Biochemist: The target is RelE, an addiction module toxin from Bacilli. What is its site like?

Structural biologist: It spans helices, strands and loops, mixing charged side chains with hydrophobic ones. All structures and outcomes here are predictions, with no binding measurements behind them.

Biochemist: The target sequence is MYTLQYFEEAKEDYKKLDGSQRKIIDKGLNKIREQGKLAGAPLKGELQGCRKIKNRKHGLRIVFRPVENSDEVEIMQIIVIGKRERLKVFSDAESRLNSSLSTNVGEENPKN

The 66-residue minibinder, our first parent sequence, is QPFLSERARESLRRLAARLGPAAMIRLLRESGSGESARLFALAVSRAGSTPEGPRRAMDSFLEAIQ

Backbone model:
């Protein structure tokens, strides 16, 4: 059994969940208590050292990382709980901004 | 598999580089994506202050939320 330590913001994340989301997240947190870092898949790049559990059906995830406390006991820090946001809006805005700055009528016809 | 196309992912990487990390974090937070903003901010803190840092942070962030 591993001890969980929550970022304060992760506690706030948890409070925002509805009842069905909370049940899913509770299962993920219990898996982390039971299996530690092996409960999730490793993250890469600049998030190396962190791990994630995700529920694809409901779009929920937990991001966590193992750390050692003062007694060299491995604990699991819960960093983020929640759903992915609507990132497509931002990618569309960037694409449109680039197009408007280089406006060439007719050559960048909108796709329908 | 990926929830965003590679074109969309590249657009987001370019956006992060153009805006810089602080503005990108604010944009994510203001959209109601506080969880995403904090995860991106963590990636930014690990990437350092190089010109390539915002792109690398966005790439790591996008892979993490996939």
């Amino acid at each position: 059994m591993y001890t969980l330590q929550y970022f304060e913001e992760a506690k706030e994340d948890y409070k925002k969940l509805d009842g069905s989301q909370r049940k899913i997240i509770d299962k993920g947190l219990n898996k982390i208590r039971e299996q530690g870092k092996l409960a999730g898949a490793p993250l890469k790049g600049e998030l190396q050292g962190c791990r994630k559990i995700k529920n694809r059906k409901h779009g929920l995830r937990i991001v966590f990382r193992p750390v050692e406390n003062s007694d060299e006991v491995e604990i699991m820090q819960i960093i983020v709980i929640g759903k992915r946001e609507r990132l497509k809006v931002f990618s569309d805005a960037e694409s449109r901004l680039n197009s408007s700055l280089s406006t060439n009528v007719g050559e960048e016809n909108p796709k329908n | 598999q990926p929830f965003l196309s590679e074109r969309a992912r590249e657009s987001l990487r370019r956006l992060a580089a153009r805006l810089g990390p602080a503005a990108m974090i604010r944009l994510l937070r203001e959209s109601g994506s506080g969880e995403s903003a904090r995860l991106f901010a963590l990636a930014v803190s690990r990437a350092g202050s190089t010109p390539e840092g915002p792109r690398r942070a966005m790439d790591s962030f996008l892979e993490a939320i996939q």

Each step makes replacements in the parent sequence, the best binder so far. What does Arg38Gln do?

Structural biologist: Predicted affinity falls sharply. Arg38, in the binder's third helix, lies against target Glu9 and forms a salt bridge with target Asp13. Neutral glutamine cannot supply that charge, which may explain why the variant has no reliable pose.

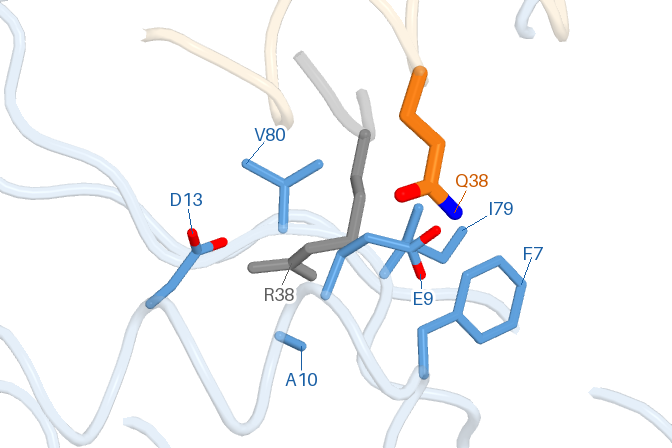
Arg38Gln near target Glu9 and Asp13, with the old side chain gray, the new one orange and target residues blue. Here and below, any dashes link polar atoms that lie close in one sampled model; some don't hold up in repeat predictions, and the text doesn't count them.

Biochemist: And Glu63Asn, in the fourth helix?

Structural biologist: Computed binding goes down. Glu63 hydrogen-bonds to target Lys52 through its backbone, which asparagine could also do. The variant's placement is uncertain, and the contacts leave the loss unexplained.

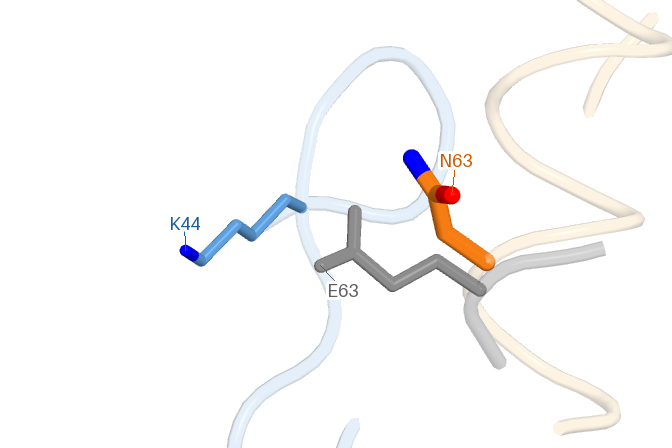
Glu63Asn beside target Lys44.

Biochemist: What about Phe3His/Ser33Asp/Ser60Asp?

Structural biologist: This is expected to reduce affinity greatly. In the parent sequence, Phe3 rests on target Arg84, Ser33 grazes target Glu85, and Ser60 hydrogen-bonds to the backbone of target Glu46. Both aspartates could meet repulsion from those glutamates, but no dependable pose emerges and no replacement can be singled out.

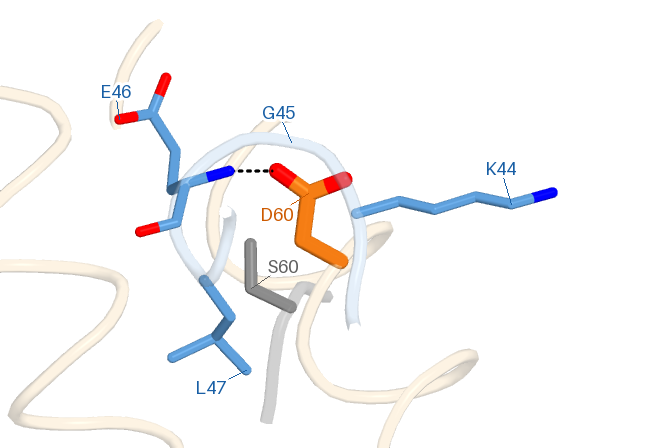
Ser60Asp beside target Lys44, Gly45, Glu46 and Leu47.

Biochemist: How does Arg46Ile fare?

Structural biologist: Predicted affinity falls steeply. From the third helix, Arg46 lies along target Glu46 and hydrogen-bonds to the backbone of target Gln48. Isoleucine's side chain cannot donate that bond, a plausible reason the complex becomes uncertain.

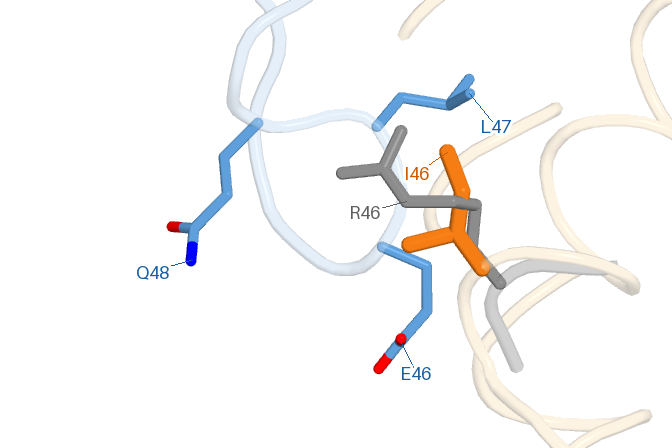
Arg46Ile near target Glu46, Leu47 and Gln48.

Biochemist: And Phe3Asn, in the N-terminal loop?

Structural biologist: Predicted affinity rises, so this becomes the parent sequence. Asn3 gives up the packing on target Arg84 without finding a stable partner, and binder Glu63 loses its bond to target Lys52. These contacts do not account for the gain.

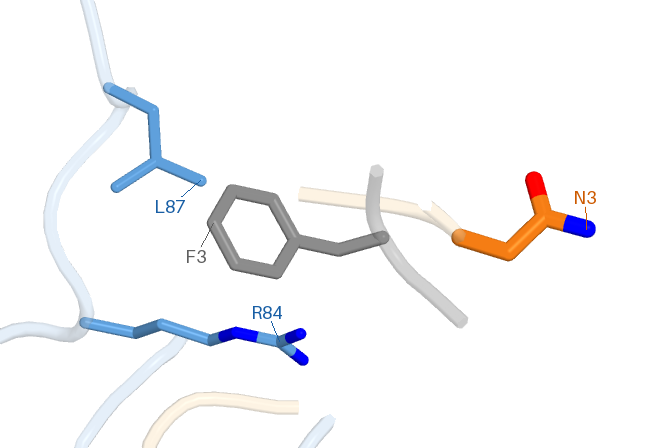
Phe3Asn near target Arg84 and Leu87.

Biochemist: What happens with Arg14Tyr/Arg46Lys/Ser60Ile?

Structural biologist: Computed binding goes down a long way, with no trustworthy pose. Arg14, in the first helix, has no persistent contact in this parent sequence, but Arg46 and Ser60 both hydrogen-bond to the target backbone at Glu46. Lysine offers fewer donors and isoleucine lacks the hydroxyl, so either might contribute.

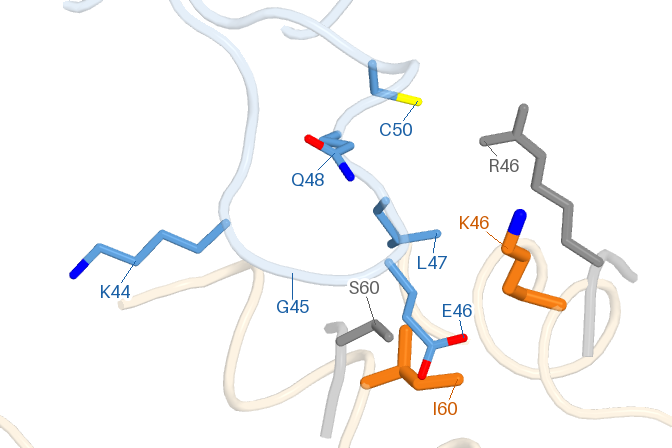
Ser60Ile and Arg46Lys around target Gly45, Glu46, Leu47 and Gln48.

Biochemist: What about Ser33Glu?

Structural biologist: It is expected to reduce affinity severely. Ser33, in the loop before the third helix, hydrogen-bonds to target Glu85. Glutamate would put like charges together, which may be costly in this sequence, though its position cannot be predicted reliably.

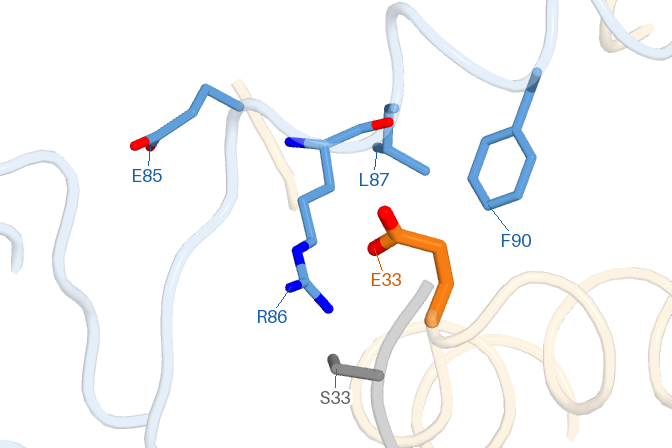
Ser33Glu near target Glu85, Arg86 and Leu87.

Biochemist: And Met24Leu/Ser33Glu/Glu35Lys?

Structural biologist: Computed binding goes up, and all three are carried forward. Leu24, in the second helix, packs against target Phe90, where methionine had no lasting contact. Glu33 still sits near the like charge of target Glu85, but hydrogen-bonds to the backbone of target Leu87 and Lys88. Lys35 removes an acid from beside target Asp13, and the backbone of binder residues 34 to 36 now bonds to target Glu85.

Relieving repulsion may help, but the credit cannot be divided. Since Ser33Glu alone fares badly, its effect evidently depends on the accompanying replacements.

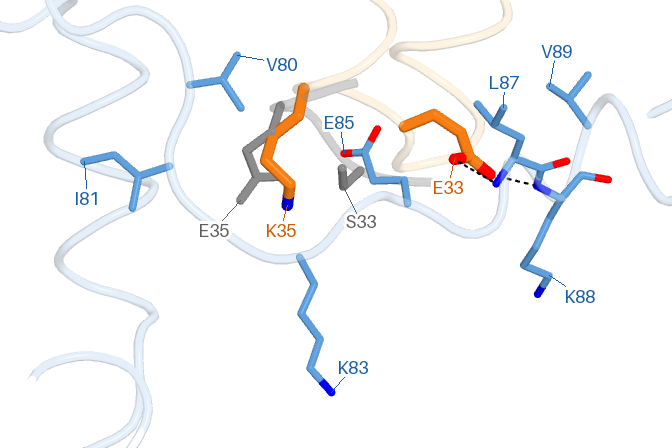
Glu35Lys and Ser33Glu near target Val80, Glu85, Leu87 and Lys88.

Biochemist: What does Ser31Leu/Lys35Gln/Ser36Asp do?

Structural biologist: Predicted affinity falls heavily, and the pose becomes unreliable. Ser31 only brushes target Val89, while Lys35 and Ser36, at the start of the third helix, hydrogen-bond to target Glu85. Asp36 would swap a hydroxyl partner for a repelling charge, a reasonable suspect that this step does not isolate.

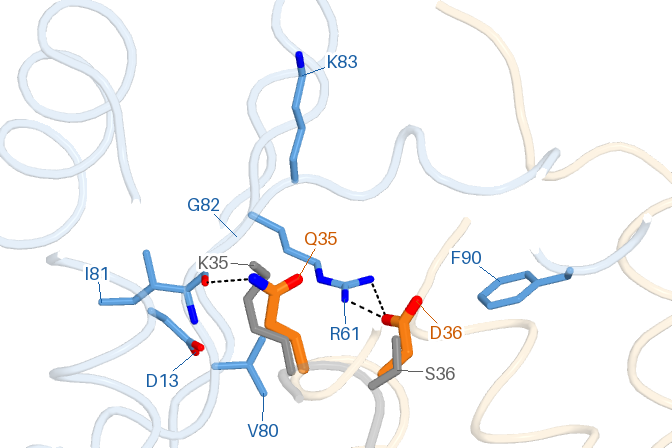
Lys35Gln and Ser36Asp near target Asp13, Arg61, Val80 and Lys83.

Biochemist: And Leu39Met, further along that helix?

Structural biologist: It is expected to reduce affinity. Both side chains pack on target Val63 and Val80. Some contacts appear elsewhere, but binder Leu24 leaves target Phe90, and binder Arg38 loses packing on target Phe7 and Ile79. Branched leucine may seat the helix better than flexible methionine.

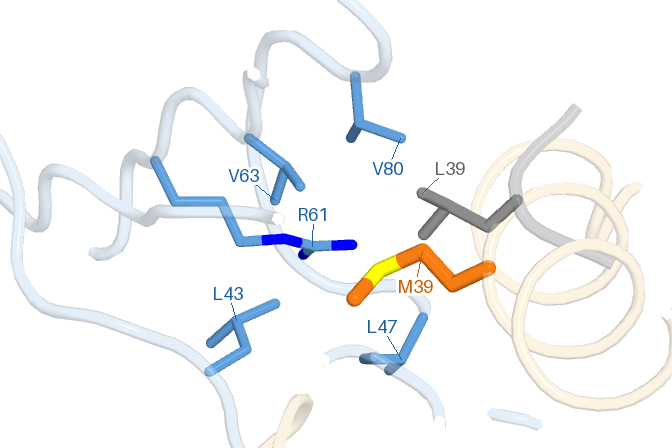
Leu39Met among target Leu43, Leu47, Val63 and Val80.

Biochemist: How about Ser60Tyr?

Structural biologist: Computed binding goes down markedly. Ser60 nestles against target Gly45, Glu46 and Leu47, bonding to the Glu46 backbone. Tyrosine only skims that loop, and binder Arg46 loses its bond to target Gln48. A small hydrogen-bonding side chain seems to fit best, consistent with the combinations containing Asp60 or Ile60.

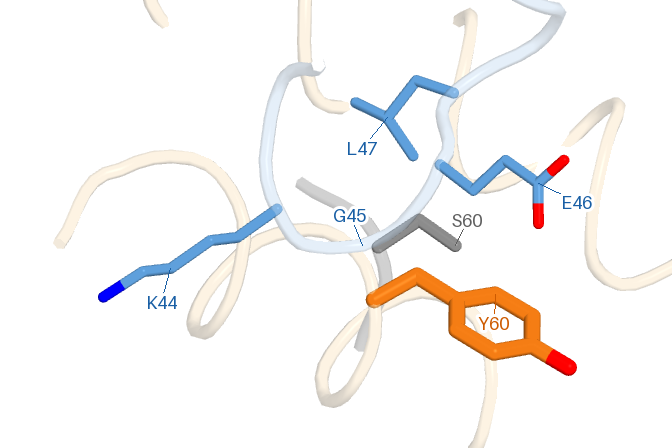
Ser60Tyr beside target Lys44, Gly45, Glu46 and Leu47.

Biochemist: What of Gln1Arg, at the N-terminus?

Structural biologist: Predicted affinity falls. Gln1 packs on target Arg86 and bonds through its backbone to target Arg84, whereas Arg1 hardly reaches Arg84. Added positive charge may be unwelcome beside these arginines.

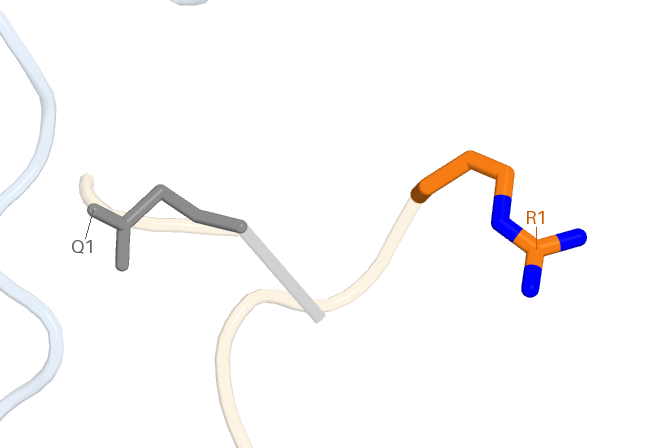
Gln1Arg with the old binder overlaid on the new pose, and no target residue near enough to draw.

Biochemist: And Leu19Lys/Arg38Gln/Ala47Leu?

Structural biologist: Computed binding goes down drastically, leaving no credible pose. Leu19, in the first helix, has no regular target partner, and Ala47, in the third, packs on target Glu46. Arg38Gln again removes the salt bridge to target Asp13. Its earlier effect alone makes it a likely contributor, without clearing the other two.

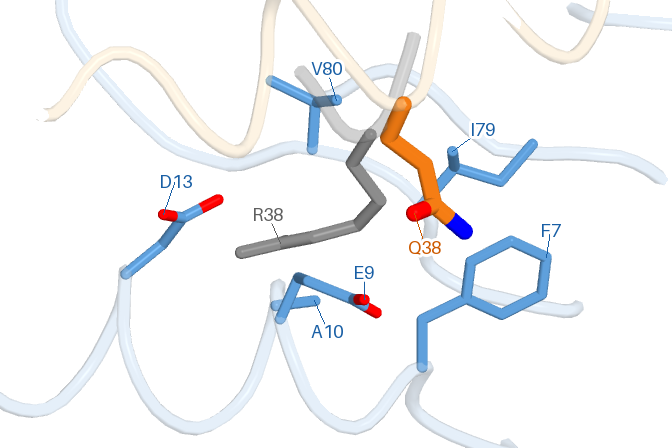
Arg38Gln near target Phe7, Glu9, Asp13 and Ile79.

Biochemist: What happens with Asn3Phe?

Structural biologist: It is expected to enhance affinity, and joins the parent sequence. Asn3 makes only glancing contact with target Arg84, while the phenylalanine ring lies against target Arg84, Arg86 and Leu87. This reverses an earlier favorable step, but Phe3 then packed only on Arg84. The intervening replacements may have given the ring a better seat.

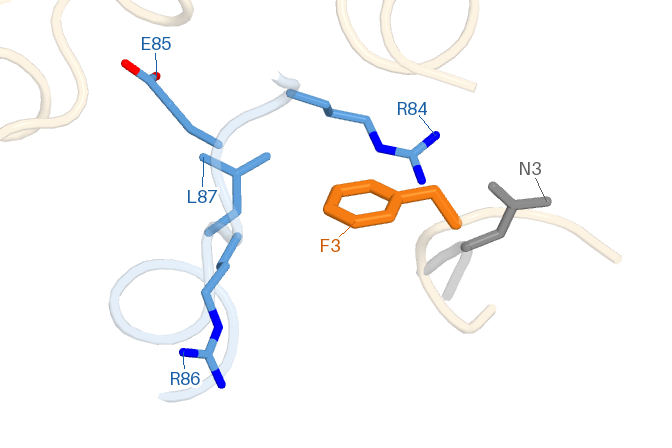
Asn3Phe beside target Arg84, Arg86 and Leu87.

Biochemist: And Leu24Met/Ser31Arg/Lys35Gln?

Structural biologist: Predicted affinity is essentially unchanged, so the parent sequence stays. Met24 loses target Phe90, and Arg31 trades packing on target Val89 for proximity to the like charge of target Arg96. Gln35 keeps lysine's packing, and its hydrogen bonding shifts from the backbone of target Lys83 to target Arg61 and the Ile81 backbone. Gains and losses may cancel, and position 35 apparently need not be positive.

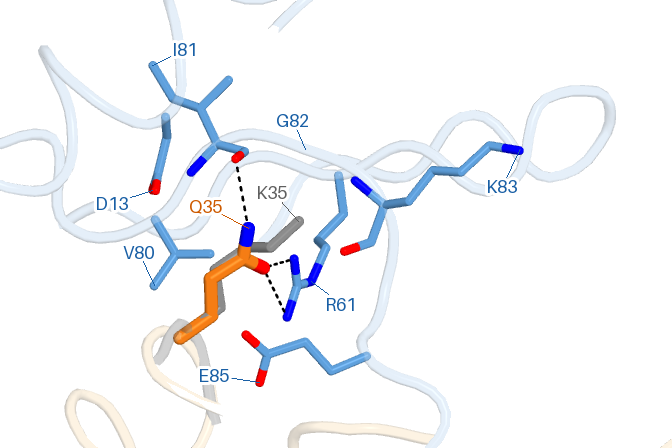
Lys35Gln near target Asp13, Arg61, Ile81 and Glu85.

Biochemist: What does Phe3Arg do?

Structural biologist: Computed binding goes down. The ring's packing on target Arg84, Arg86 and Leu87 disappears, and Arg3 finds no consistent partner. Those target arginines may repel it.

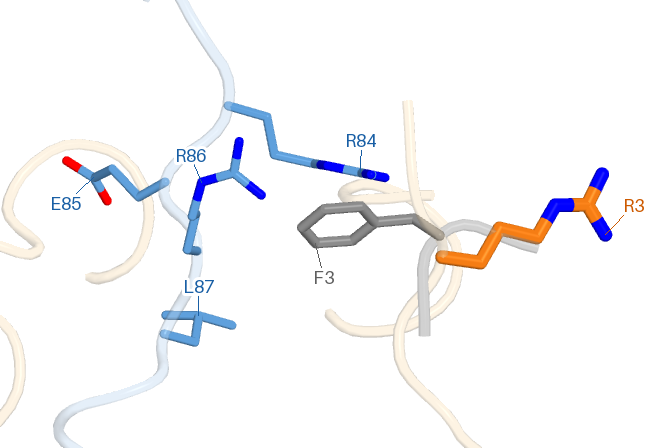
Phe3Arg near target Arg84, Arg86 and Leu87.

Biochemist: Which design is best overall?

Structural biologist: The parent sequence from the Asn3Phe step, which differs from the start by Met24Leu/Ser33Glu/Glu35Lys. Its predicted affinity is far higher, and its interface is modelled with confidence.

Its sequence is QPFLSERARESLRRLAARLGPAALIRLLRESGEGKSARLFALAVSRAGSTPEGPRRAMDSFLEAIQ

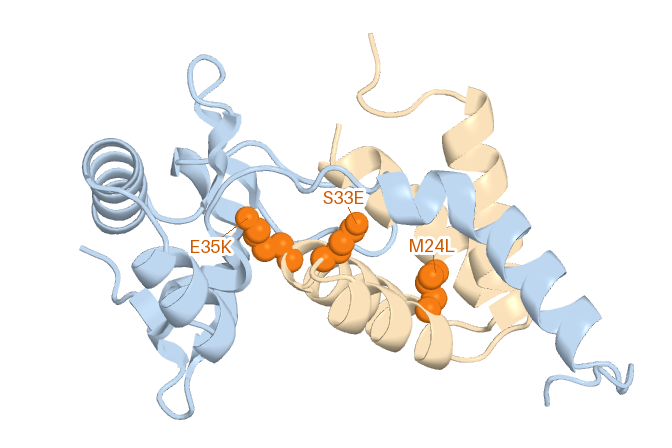
The final complex, with the target pale blue, the binder pale orange and side chains that differ from the start as orange spheres.

Biochemist: So what does this target want from a binder?

Structural biologist: The predictions favor arginine at binder position 38 for target Asp13, and arginine at 46 and serine at 60 for the backbone around target Glu46. Binder Arg56 adds a salt bridge to that glutamate. Binder residues 34 to 36 hydrogen-bond to target Glu85, with lysine or perhaps glutamine at 35 and serine at 36.

Hydrophobic contacts complete the picture: leucine at 39 meets target Val63 and Val80, while binder Leu12, Leu15, Leu24, Leu28 and Phe61 gather around target Phe90. Phenylalanine at 3 and glutamate at 33 are favored only in the right sequence context.

The predictions argue against arginine at 1 or 3, methionine at 39, bulk at 60, asparagine at 63, and giving up the arginine at 38 or 46. More tentatively, they discourage acids at 35, 36 and 60, where the target presents acids of its own.